Scientist: The target is a probable methylated-DNA--protein-cysteine methyltransferase, C-terminally truncated, from Spiroplasma citri.

Target sequence: MTKQKLTKWYYNNLKVNNWNLYVAVSEQGVTFIGSNNKGLNELESWLKKKGPNVLLIADQEGKTSLFMEQLTEYLMGKRTFFTL

Starting minibinder: SFKNKKYRISETVVLYDPDFEDGVIYFLTDKDGNPLHADIIYKKDATRENIIKRIRKEAGILDITEDDVEWVVHN

Modelled complex:
């Protein structure tokens, strides 16, 4: 008997220069980058139609903070690679 | 002139869940640097042809070709 446990995806919205992106991470890595100027509904629809069965959580604990910081630096031209 | 690229794509590698595999995040801008599209794809699938196909399908930029793009690959 195998127990199913929902993986947690933490999402946030990044606004840097003219970029406006919804992003998501799990404990294991990046899971989603949305289209520019699309809302959370794009992520929700993608999960519903094709994505894995996950628990989608608005990040309030800093789970996305490292990715958001590095992505900000990348989009500003101050970083060329990610450490996650 | 006609040698100028219409678009710029920058791409870089991240760890892409769910399979603990490398992924490529790519960012598409026009020649003036205006954001057009971003996405993530498994690195094993991240050929220029596949990225262009994804952009046509997902961003609706039907006139884009590989030759239209200044490719900037990090890592």
């Amino acid at each position: 008997m195998t127990k199913q446990k929902l993986t947690k995806w933490y999402y946030n919205n990044l606004k840097v220069n003219n970029w406006n992106l919804y992003v998501a991470v799990s404990e294991q890595g990046v899971t989603f980058i949305g289209s520019n100027n699309k809302g959370l509904n794009e992520l929700e629809s993608w999960l519903k139609k094709k994505g894995p069965n996950v628990l989608l959580i608005a990040d309030q604990e800093g789970k996305t903070s490292l990715f958001m910081e590095q992505l900000t630096e990348y989009l500003m031209g101050k970083r060329t690679f990610f450490t996650l | 002139s006609f040698k100028n690229k219409k678009y710029r794509i920058s791409e870089t590698v991240v760890l892409y869940d769910p399979d603990f595999e490398d992924g490529v995040i790519y960012f598409l801008t026009d020649k003036d640097g205006n954001p057009l599209h971003a996405d993530i794809i498994y690195k094993k699938d991240a050929t220029r042809e596949n990225i262009i196909k994804r952009i046509r399908k997902e961003a609706g930029i039907l006139d884009i070709t590989e030759d239209d793009v200044e490719w900037v690959v990090h890592n």

Colleague: All structures and binding changes here are computed predictions, not experimental observations.

Scientist: I need a binder at least as good as the starting one. Does the S10T/Y16F/F20G/N75Q variant clear that bar?

Colleague: No, it is predicted to fall short. Binder position 16 loses target V30, and position 20 loses target Q28. Elsewhere, hydrogen bonds from binder L15 to target L84 and binder H74 to target Y74 disappear. No single replacement can be blamed.

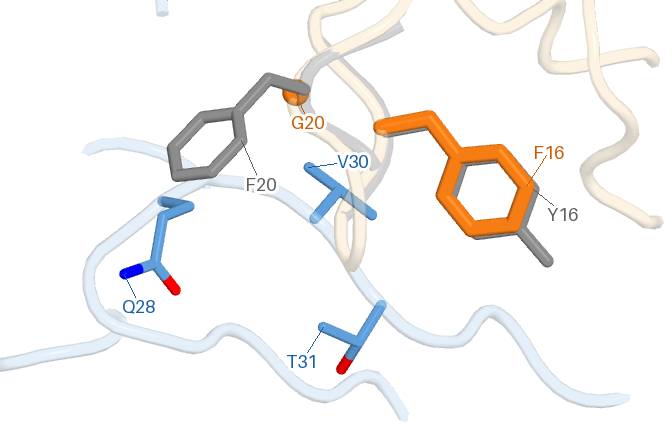
Y16F and F20G near target Q28, V30 and T31, with old side chains gray, new ones orange and target residues blue. In every panel, a dashed line is a polar contact in that particular model; the text counts only contacts that most of the models share.

Scientist: What does L15H/Y16L/F27V/I40W do to the interaction?

Colleague: It loosens it greatly in the prediction, leaving no reliable placement. Binder F27 originally rests against target W19, L71, Y74 and L75. Valine may underfill that hydrophobic patch, though the other replacements also alter interface residues.

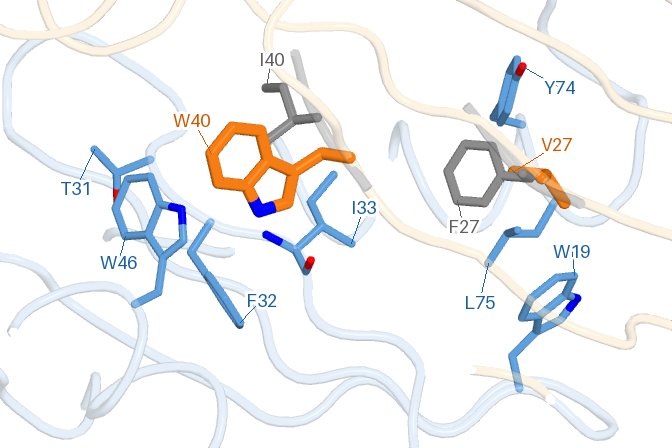
F27V and I40W with target W19, I33, Y74, L75 and neighbors.

Scientist: Rate T12M: helps, hurts, or neutral?

Colleague: It hurts predicted binding. Threonine, on the binder's first strand, hydrogen-bonds to the backbone of target T80. Methionine keeps target Y74 and F82 and reaches F81, but lacks the hydroxyl, so the extra packing apparently cannot replace that bond.

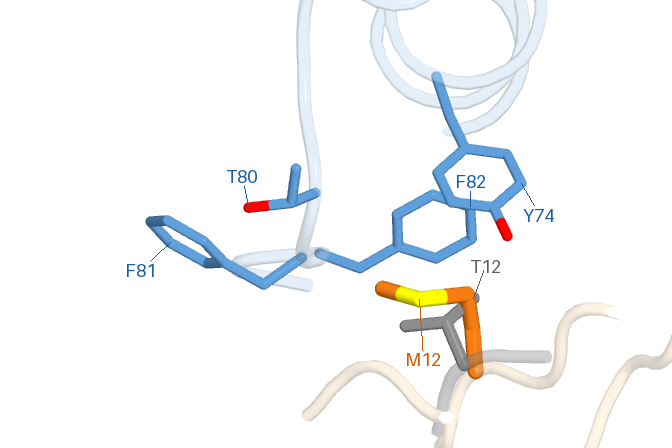
T12M beside target Y74, T80, F81 and F82.

Scientist: Is the P35R variant going to bind worse?

Colleague: Yes, far worse, by prediction, with no dependable bound structure. This binder loop proline nestles against target N18, W19 and N36. A long, charged arginine probably cannot reproduce the compact ring's fit.

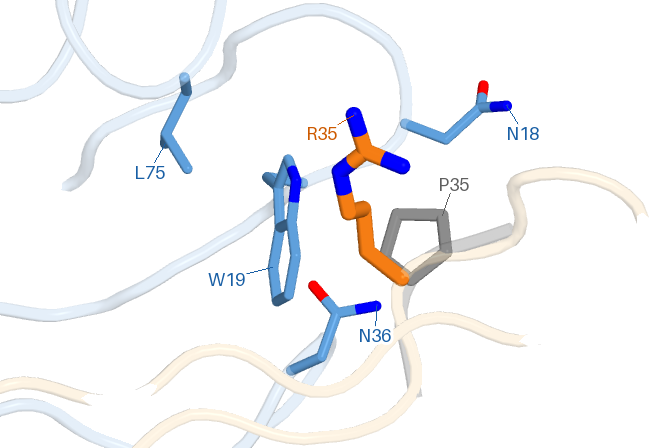
P35R laid onto the earlier pose, near target N18, W19, N36 and L75.

Scientist: Would you keep L15P or drop it?

Colleague: Keep it; predicted binding improves, making this the working design. Proline preserves the backbone hydrogen bond with target V30 and trades the one with target L84 for packing. Binder F27, A38 and I40 all gain contact with target I33, suggesting that the stiffer backbone seats the sheet better.

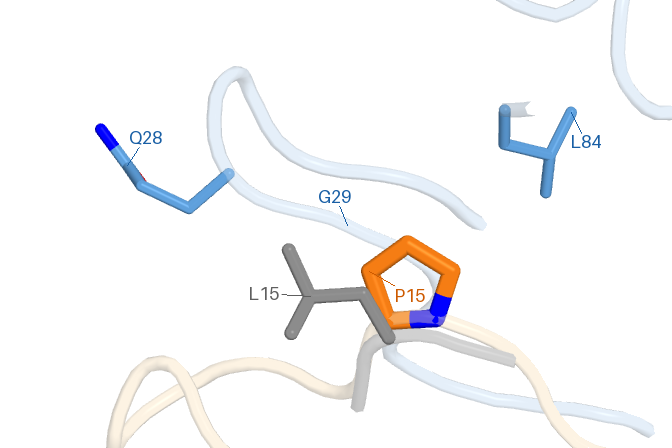
L15P near target Q28, G29 and L84.

Scientist: Does V14I at least equal the working design?

Colleague: Yes, it roughly matches it in the prediction, but isn't carried forward. Both branched hydrophobic side chains cover target V30 and F82. Isoleucine loses target L84, and binder I25 loses target F67, at no evident cost.

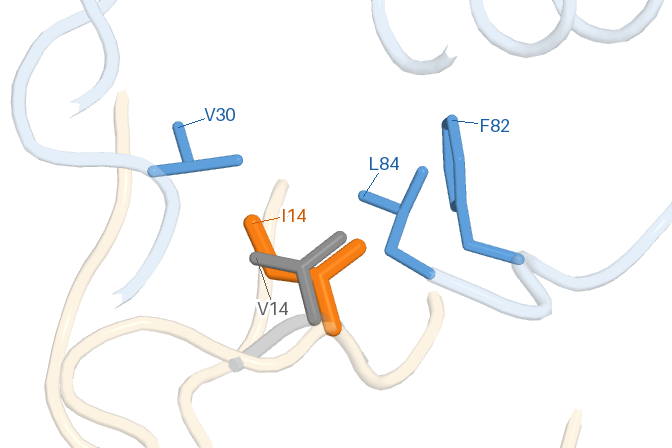
V14I beside target V30, F82 and L84.

Scientist: Say what P15N/F20R/N34D/P35L does to the interaction.

Colleague: The model has it loosening sharply, with no convincing complex. Binder P15 had held target V30 and L84, and binder P35 had met target W19 and N36. Losing these prolines is a plausible cause, but the replacements can't be separated.

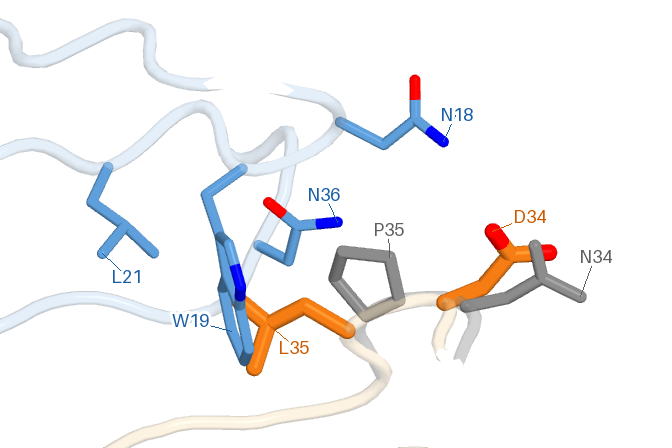
P35L and N34D laid onto the earlier pose, near target N18, W19, L21 and N36.

Scientist: How would you rate L28Y?

Colleague: It is expected to hurt binding. Leucine and tyrosine alike only graze target W19 from the binder's second strand, so the contacts don't explain the loss.

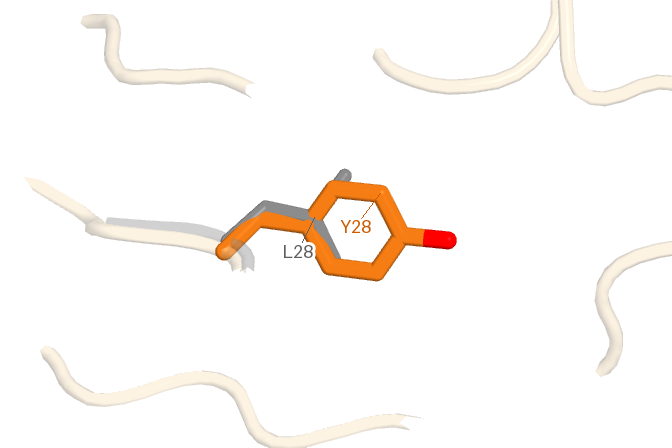
L28Y, with no target residue close enough to draw.

Scientist: Will V14I/P18E/T47S/E58K bind worse?

Colleague: No, better, according to the prediction, and it becomes the working design. Binder I14 adds target F67 to V30, F82 and L84. Binder K58 brushes target S35, while E18 and S47 make no lasting contact. V14I alone was neutral, so the gain apparently needs something from the others.

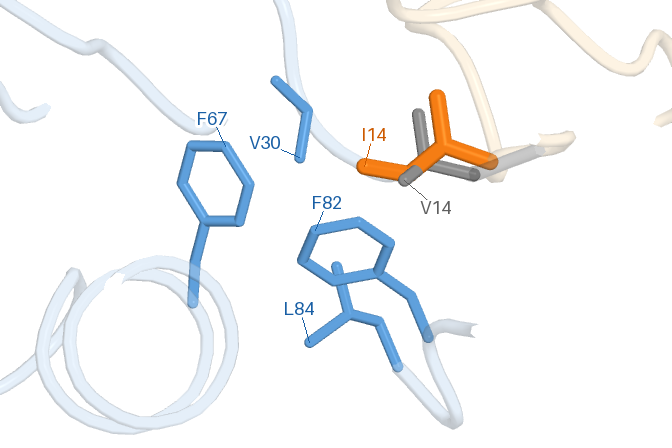
V14I among target V30, F67, F82 and L84.

Scientist: Keep or drop F20G?

Colleague: Keep it; computed binding improves, so this is now the working design. The phenylalanine no longer had a stable contact, and glycine only skims target Q28 and G29. However, binder D17 gains a backbone hydrogen bond to target S26, and binder E18 reaches target W9, although binder P35 loses its bond to target N36. Glycine may let the adjoining loop settle, a benefit not apparent in the first variant's different context.

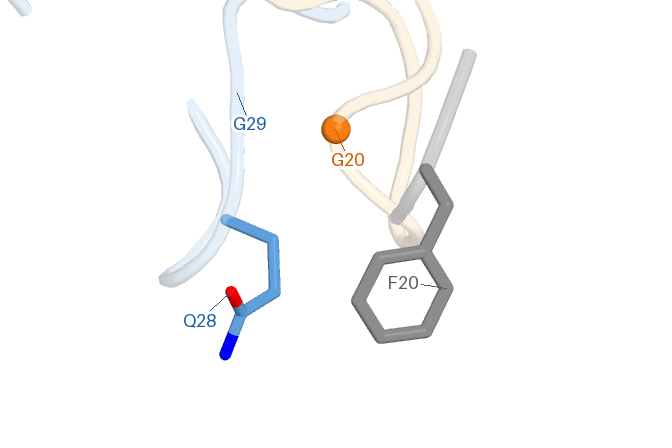
F20G near target Q28 and G29, with the old binder laid onto the new pose.

Scientist: Does Y16F meet the working design's standard?

Colleague: Yes, it is predicted to match it. Either ring lies against target T31, so the hydroxyl seems dispensable. The working design retains tyrosine.

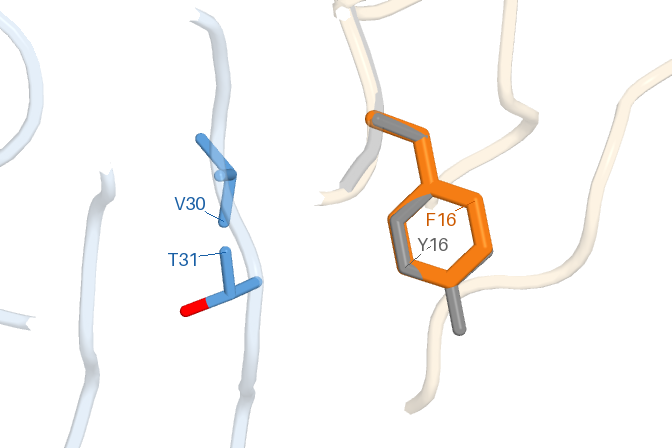
Y16F beside target V30 and T31.

Scientist: What does D39G do to the interaction?

Colleague: It is predicted to loosen it drastically, and the binder finds no trustworthy position. The aspartate hardly meets target I33, so contacts don't account for this. Glycine may destabilize the binder's third strand, where A38 and I40 face that same target residue.

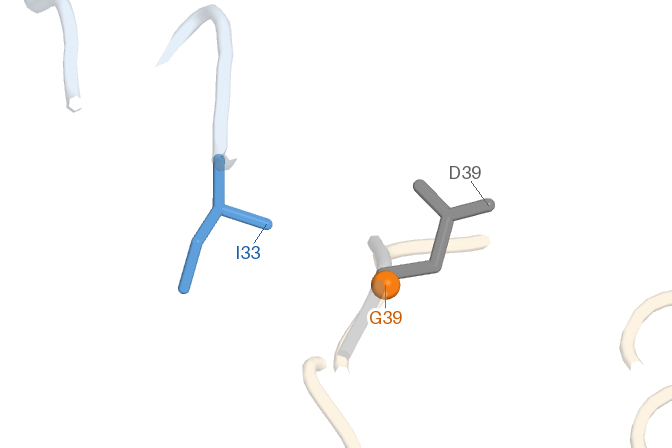
D39G laid onto the earlier pose, near target I33.

Scientist: Does S10T help, hurt, or neither?

Colleague: It hurts, the model says. Both residues hydrogen-bond to target Y74, but threonine loses serine's packing against it. The added methyl may hinder a close approach.

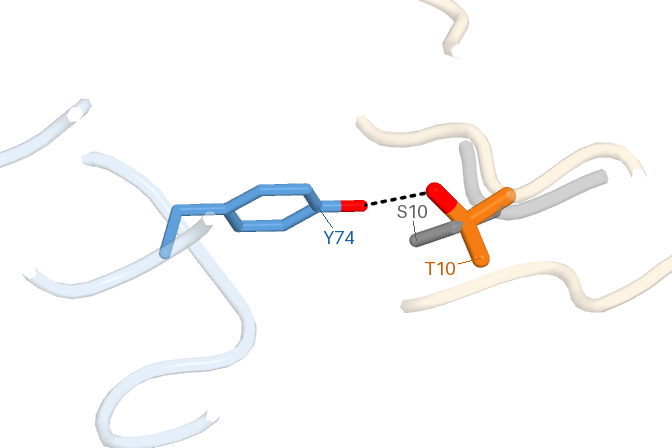
S10T beside target Y74.

Scientist: Is F27W going to bind worse?

Colleague: Yes, much worse in the prediction. Tryptophan still meets target W19, L71, Y74 and L75 but loses I33. Binder E18, T29 and A38 also lose their packing with the target, suggesting that the larger ring props the surfaces apart.

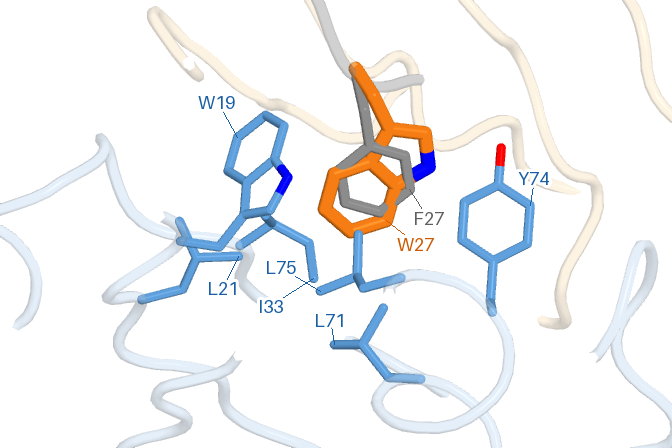
F27W among target W19, L21, I33, L71, Y74 and L75.

Scientist: Would you keep I14E?

Colleague: Drop it; predicted binding suffers badly, and no credible arrangement emerges. Isoleucine covers target V30 and F82, where burying a charged glutamate is probably costly.

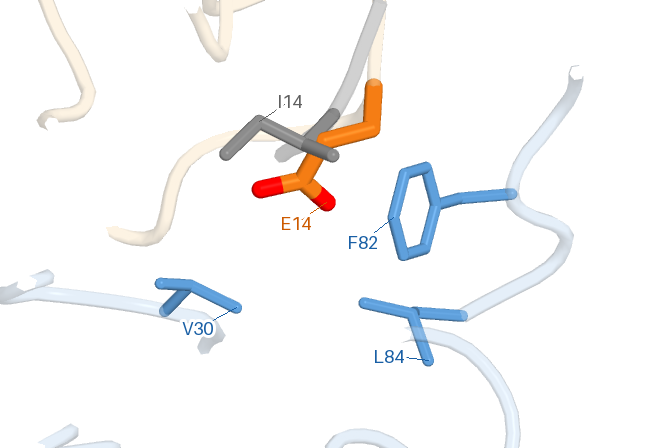
I14E near target V30, F82 and L84.

Scientist: Is E18P at least as good as the working design?

Colleague: No, its predicted binding falls short. Glutamate here lies against target T7 and W9 and hydrogen-bonds to W9. Restoring proline leaves a glancing contact with target Q28, and binder D17 loses its bond to target S26. In this context, glutamate appears to secure the loop.

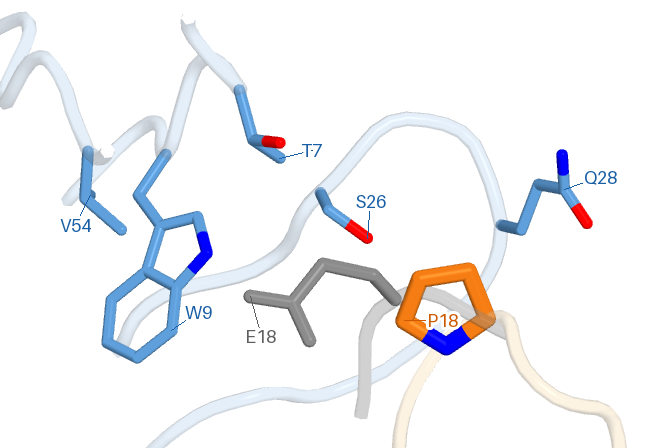
E18P near target T7, W9, S26, Q28 and V54.

Scientist: How does P15M/Y16E/D17E/A38S affect the interaction?

Colleague: It loosens it severely in the model, which cannot place the binder with confidence. Binder P15 and D17 had paired with the backbone of target V30, while Y16 met target T31 and A38 met target I33. Disturbing any of these could contribute.

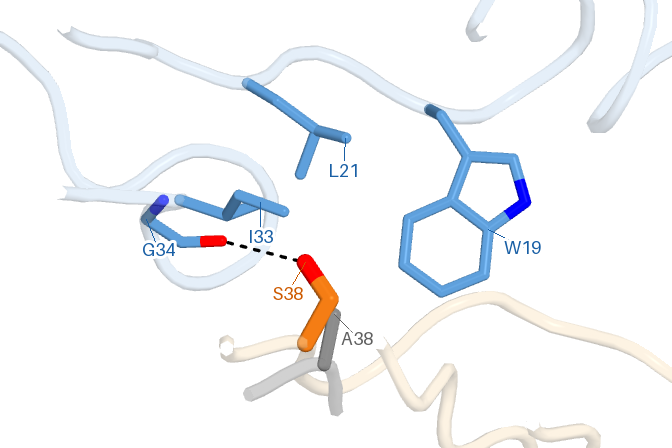
A38S near target W19, L21, I33 and G34.

Scientist: Rate I14S/Y16H/G20L/D39E.

Colleague: It hurts predicted binding heavily. Binder H16 gains a hydrogen bond to the backbone of target V30, and L20 contacts target Q28. But binder S14 scarcely reaches target V30 and F82, and the binder's loop loses its hold on target S26 and W9. Those losses plausibly outweigh the gains, though no replacement is isolated.

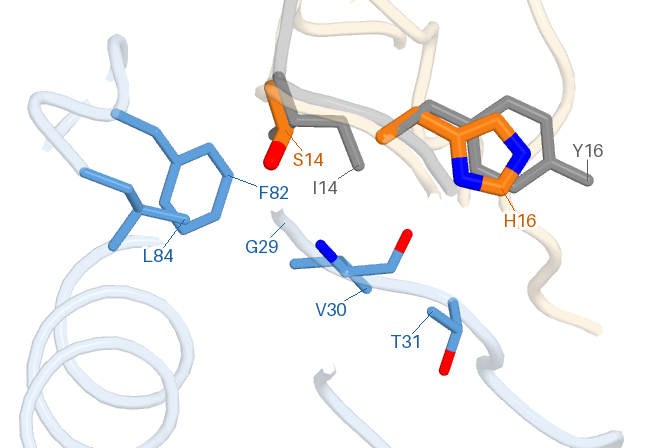
Y16H and I14S near target G29, V30, T31, F82 and L84.

Scientist: Which design is best overall?

Colleague: The one carrying V14I/L15P/P18E/F20G/T47S/E58K. It is predicted to bind far better than the start, with a confidently modelled interface.

Final sequence: SFKNKKYRISETVIPYDEDGEDGVIYFLTDKDGNPLHADIIYKKDASRENIIKRIRKKAGILDITEDDVEWVVHN

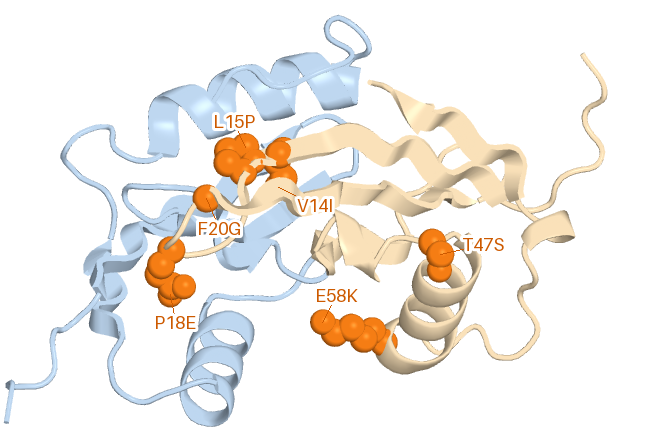
The final complex, target pale blue and binder pale orange, with side chains that differ from the start as orange spheres.

Scientist: What does this target want from a binder?

Colleague: The predictions favor closely fitted hydrophobic residues: binder F27 against target W19, I33, L71, Y74 and L75, valine or isoleucine at binder 14 against target V30 and F82, and binder P35 beside target W19. Binder I25, A38 and I40 add packing around target I33, though none was varied alone.

They also favor binder P15 and D17 pairing with the backbone of target V30, tyrosine or phenylalanine at binder 16 over target T31, and binder E18 reaching target W9, helped by glycine at binder 20. Small hydroxyl-bearing residues suit binder 10 and 12: serine bonding to target Y74 and threonine to the backbone of target T80.

They disfavor extra bulk at binder 10, 12 and 27, glutamate at 14 and arginine at 35. Even binder positions with little target contact deserve care, since L28Y and D39G both weaken predicted binding.